Interviewer: The target is a PCI domain-containing protein from a Candidatus Lokiarchaeota archaeon, possibly just one domain of it: MILKLKQSEKNRVLIKRTILELGTKYPRIEMKEIAEKCGELPDLIIDVLQKMIKNEEIYAAYFKTSQTVAFNQQANINEIDLLMERYNDWETTRLKKK

The starting binder is a nanobody, numbered sequentially along its chain: QVQLVETGGGLVQAGGSLRLSCAASGNISGVRMYGWFRQAPGKQRELVAAINFLGISRYADSVKGRFTISRDNTKGSVYLQMNSLKPEDTAVYYCAAIMRIGGRLEVAYWGRGTQVTVSS

Co-folded model of the target and the binder:
């Protein structure tokens, strides 16, 4: 029982890495390609993916009918732009006030 | 939980190039973005480049066109190619792992830093 739980945790980590890796290459990917890459069952992959979306670990959507994951590129772009604005615009804004 | 080790710093003449590497290890599946920060003596640490997990990158105005951030997801490595270096680029450069904490993006882990010195 404990060994199966630890193996399930290792499988979930592998699934997360696979989803993130494929998301760097494709804005949309089919569940079957995720399964082929990581060697896991679609039900486990869907569970991991839906938790990642719910917990805001990624900005993406899962389409059950087509079994496709779509990454929200605009949301991810907005996020990195906000990060840059926080650190760079802070310095520029202070200089302009002077 | 995440270890970041920078390499590739050194002394270089103005106009020269350096390539910094950051090896990320540990539980890196939660890292939303990686950034390169720099800190010159007596100044605040500033963000010069960031890259997210989709490979989208952004740069500070002071380094645009000269620096390029990249990553290798299979190796867990992040790179900063620095070209056309100027004396004002002299700083300790830090690799940073950025995570979403409490609804905000925060630097969760810092590397030790690597010194870059650009002589005139």
């Amino acid at each position: 029982m404990i060994l199966k739980l630890k193996q399930s945790e290792k499988n979930r980590v592998l699934i997360k890495r696979t989803i993130l890796e494929l998301g760097t290459k494709y804005p949309r990917i089919e569940m079957k390609e995720i399964a082929e890459k990581c060697g896991e069952l679609p039900d486990l992959i869907i569970d991991v993916l839906q938790k990642m979306i719910k917990n805001e670990e990624i900005y993406a959507a899962y389409f059950k009918t087509s079994q496709t994951v779509a990454f929200n590129q605009q949301a991810n772009i907005n996020e990195i732009d906000l990060l840059m604005e926080r650190y760079n615009d802070w310095e520029t804004t202070r200089l302009k006030k002077k | 939980q995440v270890q970041l080790v920078e390499t590739g710093g050194g002394l270089v003449q103005a106009g020269g190039s350096l390539r910094l590497s950051c090896a990320a290890s540990g539980n890196i599946s939660g890292v939303r973005m990686y950034g390169w920060f720099r800190q010159a003596p007596g100044k605040q640490r500033e963000l010069v480049a960031a890259i997210n997990f989709l490979g989208i990158s952004r740069y500070a105005d002071s380094v645009k066109g000269r620096f390029t951030i990249s990553r290798d997801n299979t190796k867990g490595s992040v790179y900063l190619q620095m070209n056309s270096l100027k004396p004002e680029d002299t700083a300790v450069y830090y690799c940073a792992a950025i995570m979403r904490i409490g609804g905000r993006l925060e630097v969760a882990y810092w590397g030790r830093g690597t010194q870059v010195t650009v002589s005139s």

Where do they meet?

Designer: Mainly along a target helix carrying hydrophobic Ile80, Leu83, Met84 and Tyr87 among charged Glu79, Asp81 and Arg86. Beside it lie a patch formed by Leu20, Ile58, Phe71 and Asn76, and a loop bearing Glu56, Glu57 and Tyr59. The structures are modelled, so every effect on binding is a prediction, not a measurement. Swaps are always in the nanobody, and the residues they touch are the target's. Each candidate is compared with the parent, the best design so far.

Interviewer: What happens with Ser29Thr and Phe53Tyr? Ser29 in CDR1 grazes Lys16 and Leu20, while Phe53 in CDR2 rests against Leu20, Ile58, Phe71 and Asn76.

Designer: Predicted affinity increases, and this becomes the parent. Tyr53 keeps the ring's packing and adds hydrogen bonds to Asn76 and the Tyr59 backbone. Thr29 makes no steady contact here, so the new hydroxyl at 53 is the likelier cause, though the swaps aren't separated.

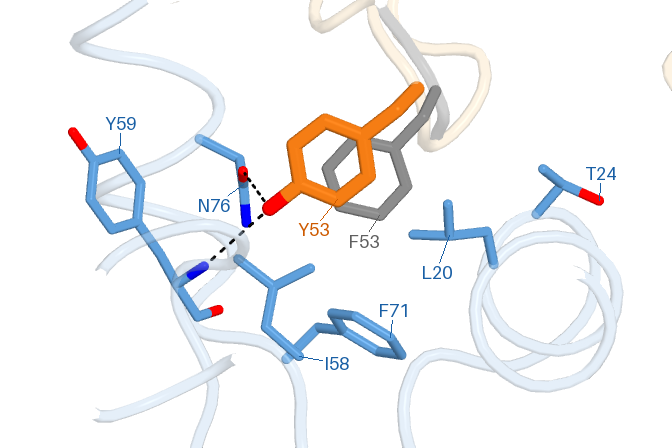
Phe53Tyr, old side chain gray and new orange, with target residues including Leu20, Tyr59, Phe71 and Asn76 in blue. Here and below, any dashes link polar atoms that lie close in one sampled model; only those that persist from model to model count as bonds in the text.

Interviewer: And Tyr53Ile with Ser57Tyr? Tyr53 has that packing and bonding, and Ser57, also in CDR2, only brushes Ile80.

Designer: The candidate comes out behind in the prediction. Ile53 reaches only Leu20, and Tyr57 still just brushes Ile80. Hydrophobicity alone probably can't replace the ring's reach and hydroxyl.

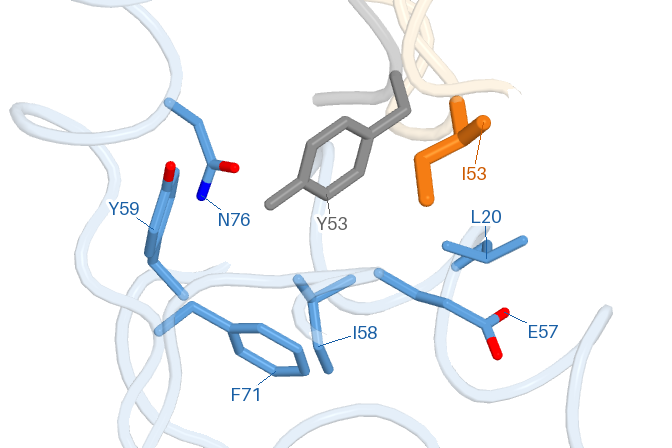
Tyr53Ile beside the target's Leu20, Ile58, Phe71 and Asn76.

Interviewer: Ile56 in CDR2 lightly touches Gln73, Asn76, Ile77 and Ile80. What does Ile56Phe do?

Designer: It is predicted to weaken binding. The ring settles against Gln73 and Ile77, so contacts alone don't explain the loss.

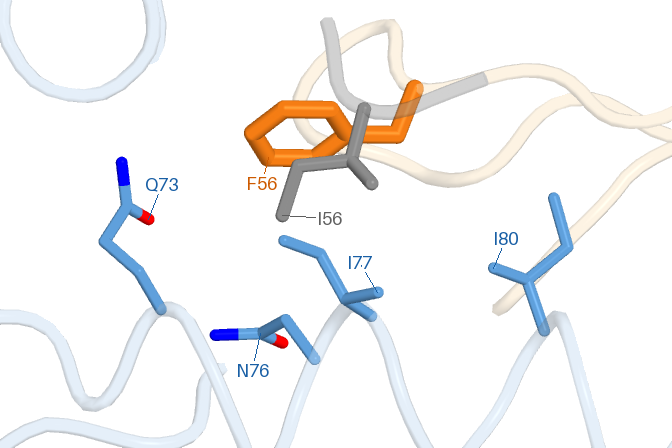
Ile56Phe near the target's Gln73 and Ile77.

Interviewer: How about Arg32Asn with Arg100Tyr? Arg32 in CDR1 bonds to the Glu56 backbone and forms a salt bridge with Glu79. Arg100 in CDR3 pairs with both glutamates and hydrogen-bonds to Tyr59.

Designer: The modelled interface deteriorates. Asn32 bonds to the Glu57 backbone, while Tyr100 lies against Glu56 and Tyr59 and bonds to Tyr59 and Glu79. Their salt bridges are gone, suggesting this acidic area prefers positive partners.

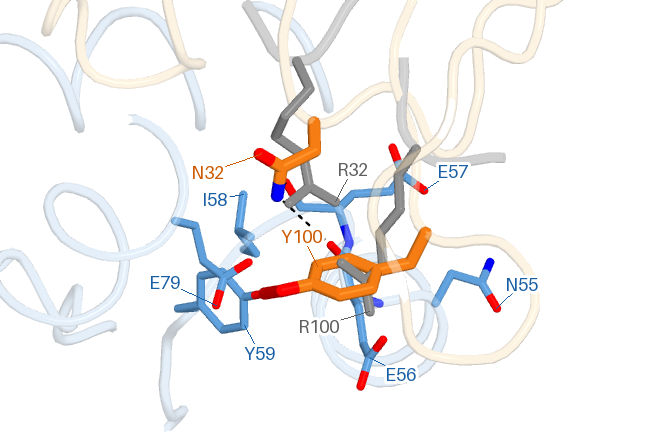
Arg32Asn and Arg100Tyr with the target's Glu56, Glu57, Tyr59 and Glu79.

Interviewer: Take Ile51Met with Tyr53Thr. Ile51 in CDR2 skims Ile80, and Tyr53 covers the Leu20 patch.

Designer: That is far less likely to bind, by the model. Met51 still skims Ile80, but Thr53 contacts Glu57 instead of the patch, and the binder's Leu54 trades Phe71 for Leu20. Losing the ring plausibly matters, though Met51 may contribute.

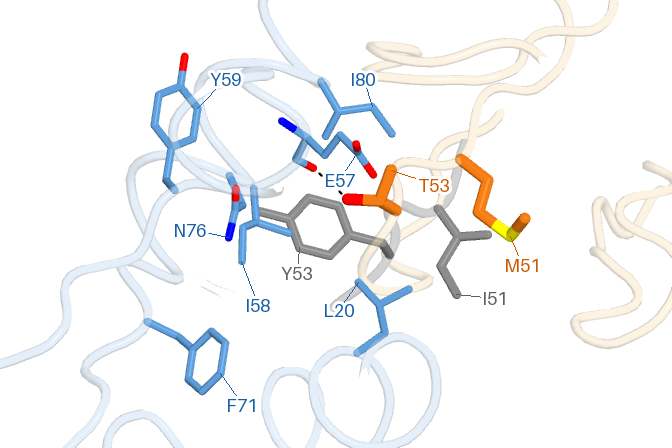
Ile51Met and Tyr53Thr with the target's Leu20, Glu57, Phe71 and Ile80.

Interviewer: What of Arg58Ser and Arg100Lys? Arg58 in CDR2 lies over Ile80 and Met84 and pairs with Asp81, while Arg100 holds Glu56, Glu79 and Tyr59.

Designer: Predicted affinity decreases. Ser58 keeps the packing but cannot form the Asp81 salt bridge, and Lys100 keeps Glu56 and Tyr59 but lets go of Glu79. Weaker charge pairing is a reasonable explanation, with neither swap isolated.

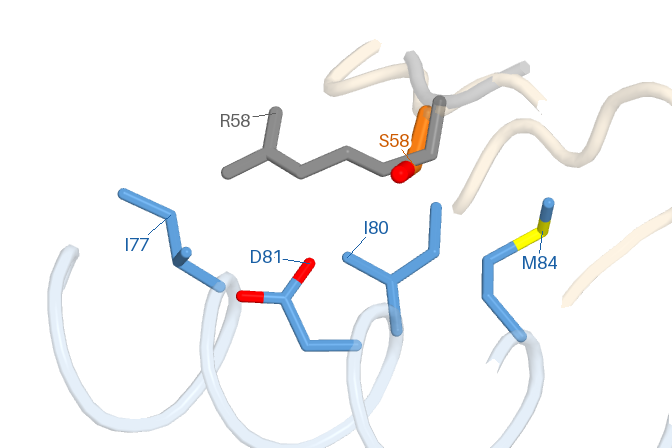
Arg58Ser facing the target's Ile80, Asp81 and Met84.

Interviewer: Suppose Tyr53Val is combined with Ile56Phe, changing the ring on the patch and the light contact near Ile77?

Designer: The pair comes out behind in the prediction. Val53 touches only Leu20, and Phe56 again meets Gln73 and Ile77. The binder's Asn52 gains contacts with Asn76 and Ile80 as its Ala50 leaves Ile80. Phe56 was already unfavorable alone, and valine probably underfills the patch.

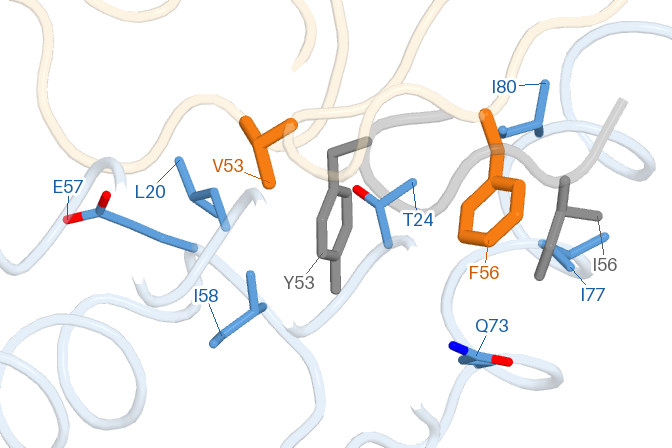
Tyr53Val and Ile56Phe with the target's Leu20, Gln73 and Ile77.

Interviewer: Consider Gly55Asp with Leu105Gln. Gly55 in CDR2 has no lasting contact. Leu105 in CDR3 leans on Glu79 and Leu83, and its backbone bonds to Arg86.

Designer: The modelled interface improves, making this the parent. Asp55 reaches Thr24. Gln105 gives up Leu83 but keeps the Arg86 bond and adds a hydrogen bond to Glu79, which loses its salt bridge to the binder's Arg100. An amide probably suits that carboxylate better than leucine does, but either swap could be responsible.

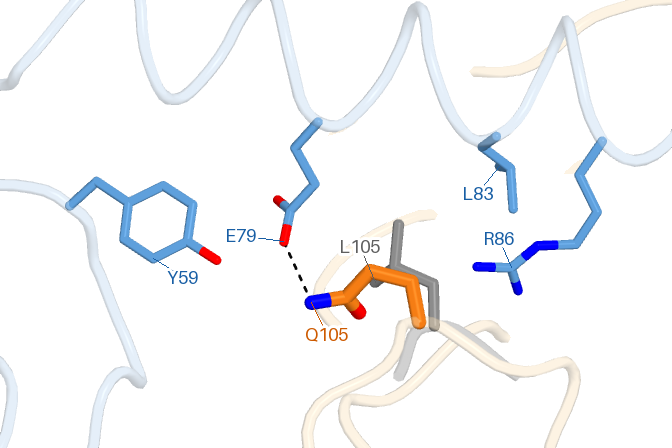
Leu105Gln beside the target's Glu79, Leu83 and Arg86.

Interviewer: And Tyr59Pro with Arg100Asn? The binder's Tyr59, in CDR2, grazes Met84. Arg100 now pairs with Glu56 and bonds to the target's Tyr59.

Designer: Together they are predicted to weaken binding. Pro59 still grazes Met84, while Asn100 hardly reaches either partner. It is probably too short and lacks the charge, although proline could also strain the backbone.

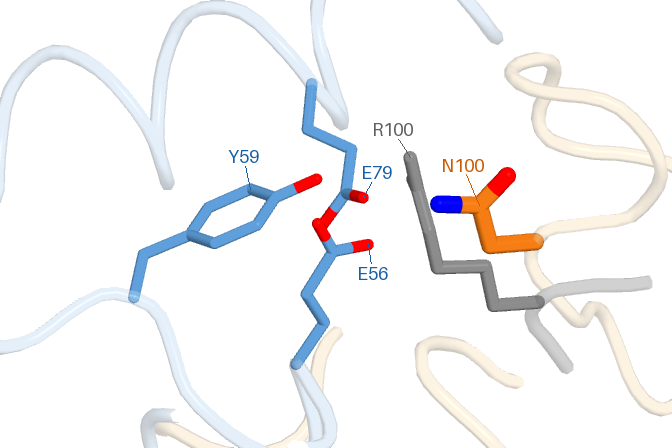
Arg100Asn near the target's Glu56, Tyr59 and Glu79.

Interviewer: What about Tyr53Asn alone, replacing the ring that packs into the patch and bonds to Asn76 and the Tyr59 backbone?

Designer: Predicted affinity decreases sharply. Asn53 makes only a bond to the Glu57 backbone, and the binder's Arg32 loses its own bond there. This isolates position 53, and suggests that a small polar group cannot stand in for the ring.

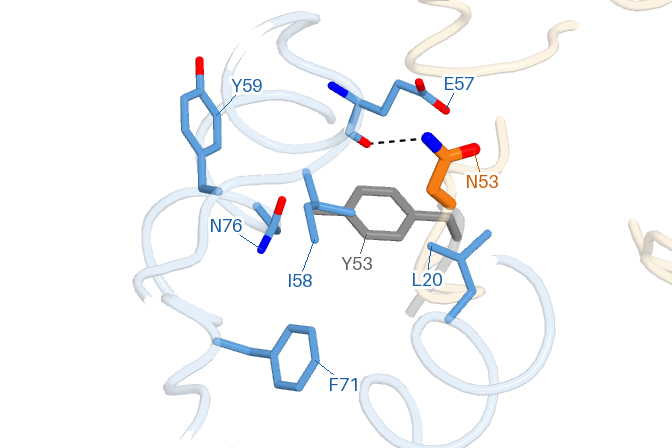
Tyr53Asn with the target's Leu20, Glu57, Phe71 and Asn76.

Interviewer: How do Arg32Lys and Ile51Ser fare? Arg32 now bonds to the Glu56 and Glu57 backbones, rests on Tyr59 and pairs with Glu79. Ile51 skims Ile80.

Designer: They come out far behind in the prediction. Lys32 keeps only the Glu56 backbone bond, and Ser51 remains marginal. Arginine's broad, branched tip may link partners that lysine cannot. Position 51 usually faces a nanobody's core, so serine might also unsettle the fold.

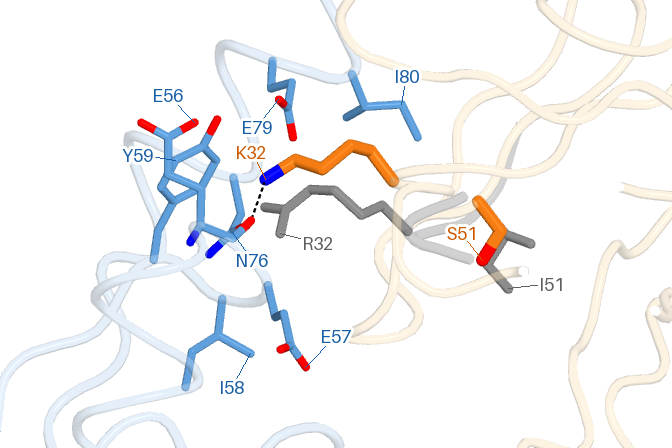
Arg32Lys and Ile51Ser with the target's Glu56, Glu57, Glu79 and Ile80.

Interviewer: Met33 in CDR1 sits against Glu79, Ile80 and Leu83. What does Met33Ile do?

Designer: The candidate is more likely to bind, by the model, and becomes the parent. Ile33 touches the same residues. Nearby, the binder's Arg32 takes over the Tyr59 hydrogen bond from Arg100 and drops its Glu57 backbone bond. A stiffer, branched side chain may fit the helix better, but the contacts don't settle it.

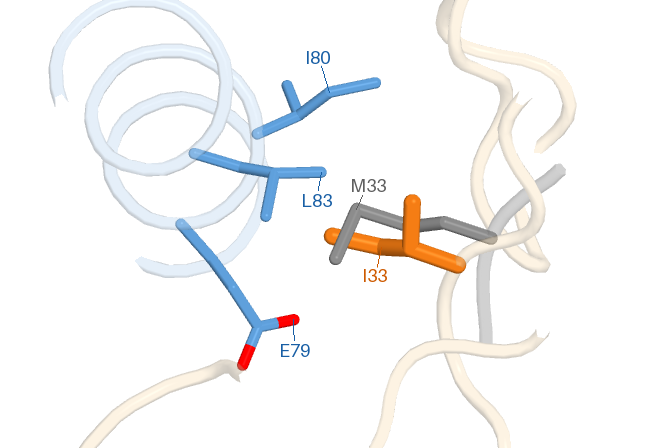
Met33Ile against the target's Glu79, Ile80 and Leu83.

Interviewer: What about Asn52Thr with Arg104His? Asn52 in CDR2 lightly touches Asn76 and Ile80, and Arg104 in CDR3 sits near the like-charged Arg86.

Designer: The modelled interface deteriorates badly. His104 has no steady contact, and Thr52 packs against Ile80 and bonds to Asn76. However, the binder's Tyr53 loses both Asn76 and Phe71. That disruption may outweigh any relief from charge repulsion.

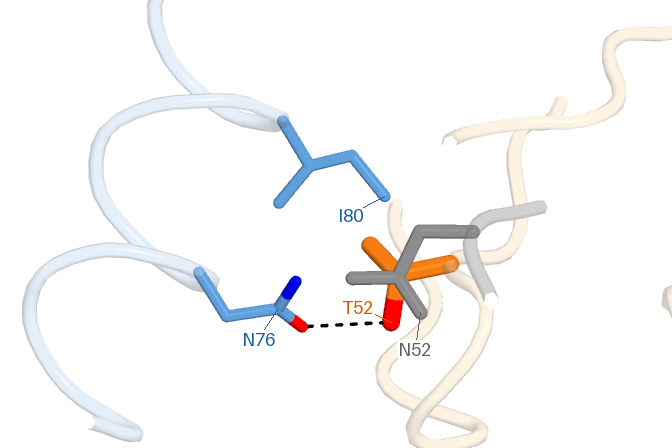
Asn52Thr beside the target's Asn76 and Ile80.

Interviewer: And Gly30Ala with Tyr53Asn? Gly30 in CDR1 has no steady partner, while Tyr53 has its usual packing and bonds.

Designer: This is predicted to weaken binding greatly. Ala30 finds no partner either, and Asn53 manages only Leu20 and the Glu57 backbone. Given the earlier result for Asn53 alone, the missing ring is the likely cause.

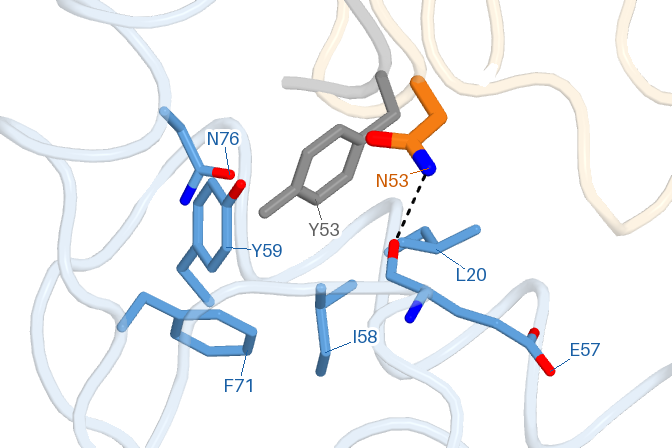
Tyr53Asn with the target's Leu20, Glu57, Ile58 and Phe71.

Interviewer: Take Ile51Gln with Arg100Gly. Ile51 skims Ile80, and Arg100 retains its salt bridge to Glu56.

Designer: The candidate is much less likely to bind, by the model. No reliable binding arrangement emerges, so its contacts can't be read. Glycine cannot form that salt bridge and may loosen CDR3, while glutamine might disturb the core.

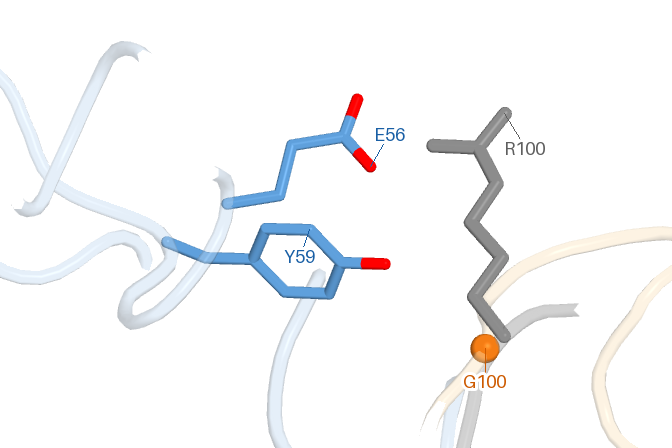
Arg100Gly, laid onto the parent's pose, near the target's Glu56 and Tyr59.

Interviewer: What happens with Arg32Asn and Ile98Met? Arg32 engages Glu56, Glu57, Tyr59 and Glu79, and Ile98 in CDR3 rests on Leu83.

Designer: Predicted affinity decreases steeply. Met98 keeps Leu83, but Asn32 only bonds to the Glu57 backbone. The binder's Arg100 gains contacts with Glu56 and Tyr59, while its Ile33 loses Glu79 and its Val107 loses Tyr87. Losing Arg32's network is the likelier cause, though it isn't isolated.

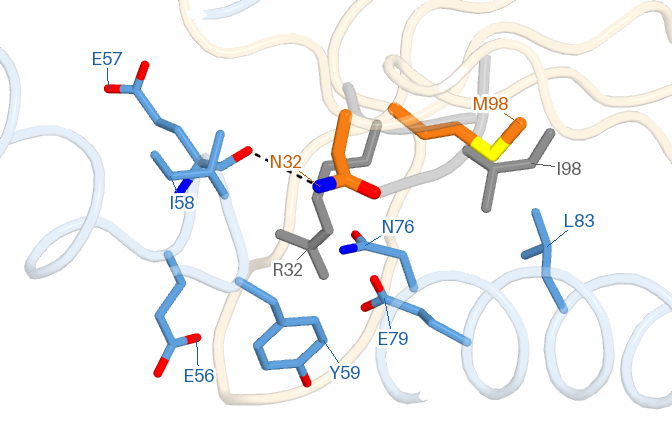
Arg32Asn and Ile98Met with the target's Glu56, Glu57, Glu79 and Leu83.

Interviewer: Which design is best overall?

Designer: The one carrying Ser29Thr, Met33Ile, Phe53Tyr, Gly55Asp and Leu105Gln. It comes out far ahead of the start in the prediction, with a confidently modelled interface: QVQLVETGGGLVQAGGSLRLSCAASGNITGVRIYGWFRQAPGKQRELVAAINYLDISRYADSVKGRFTISRDNTKGSVYLQMNSLKPEDTAVYYCAAIMRIGGRQEVAYWGRGTQVTVSS

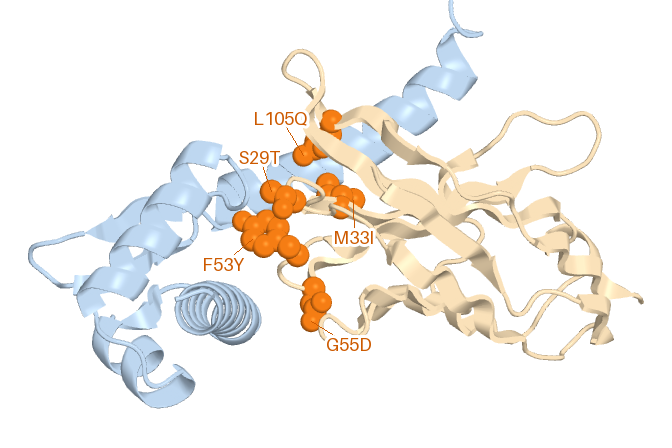
The final complex, target pale blue and binder pale orange, with changed side chains as orange spheres.

Interviewer: So what does this target want from a binder?

Designer: The predictions favor tyrosine at binder position 53, its ring covering the target's Leu20, Ile58 and Phe71, with hydrogen bonds to Asn76 and the Tyr59 backbone. They favor isoleucine at 33, which joins the binder's Phe37, Leu47, Ala50 and Ile98 along the helix's hydrophobic face.

Arginines at 32, 58 and 100 appear to suit the target's Glu79, Asp81 and Glu56 respectively, though each was replaced only alongside another swap. Gln105 against Glu79 and Asp55 against Thr24 are favored as a pair.

The predictions argue against smaller, non-aromatic residues at 53 and phenylalanine at 56. More tentatively, they discourage replacing those arginines or Ile51, or changing Asn52 in a way that pulls Tyr53 off its patch.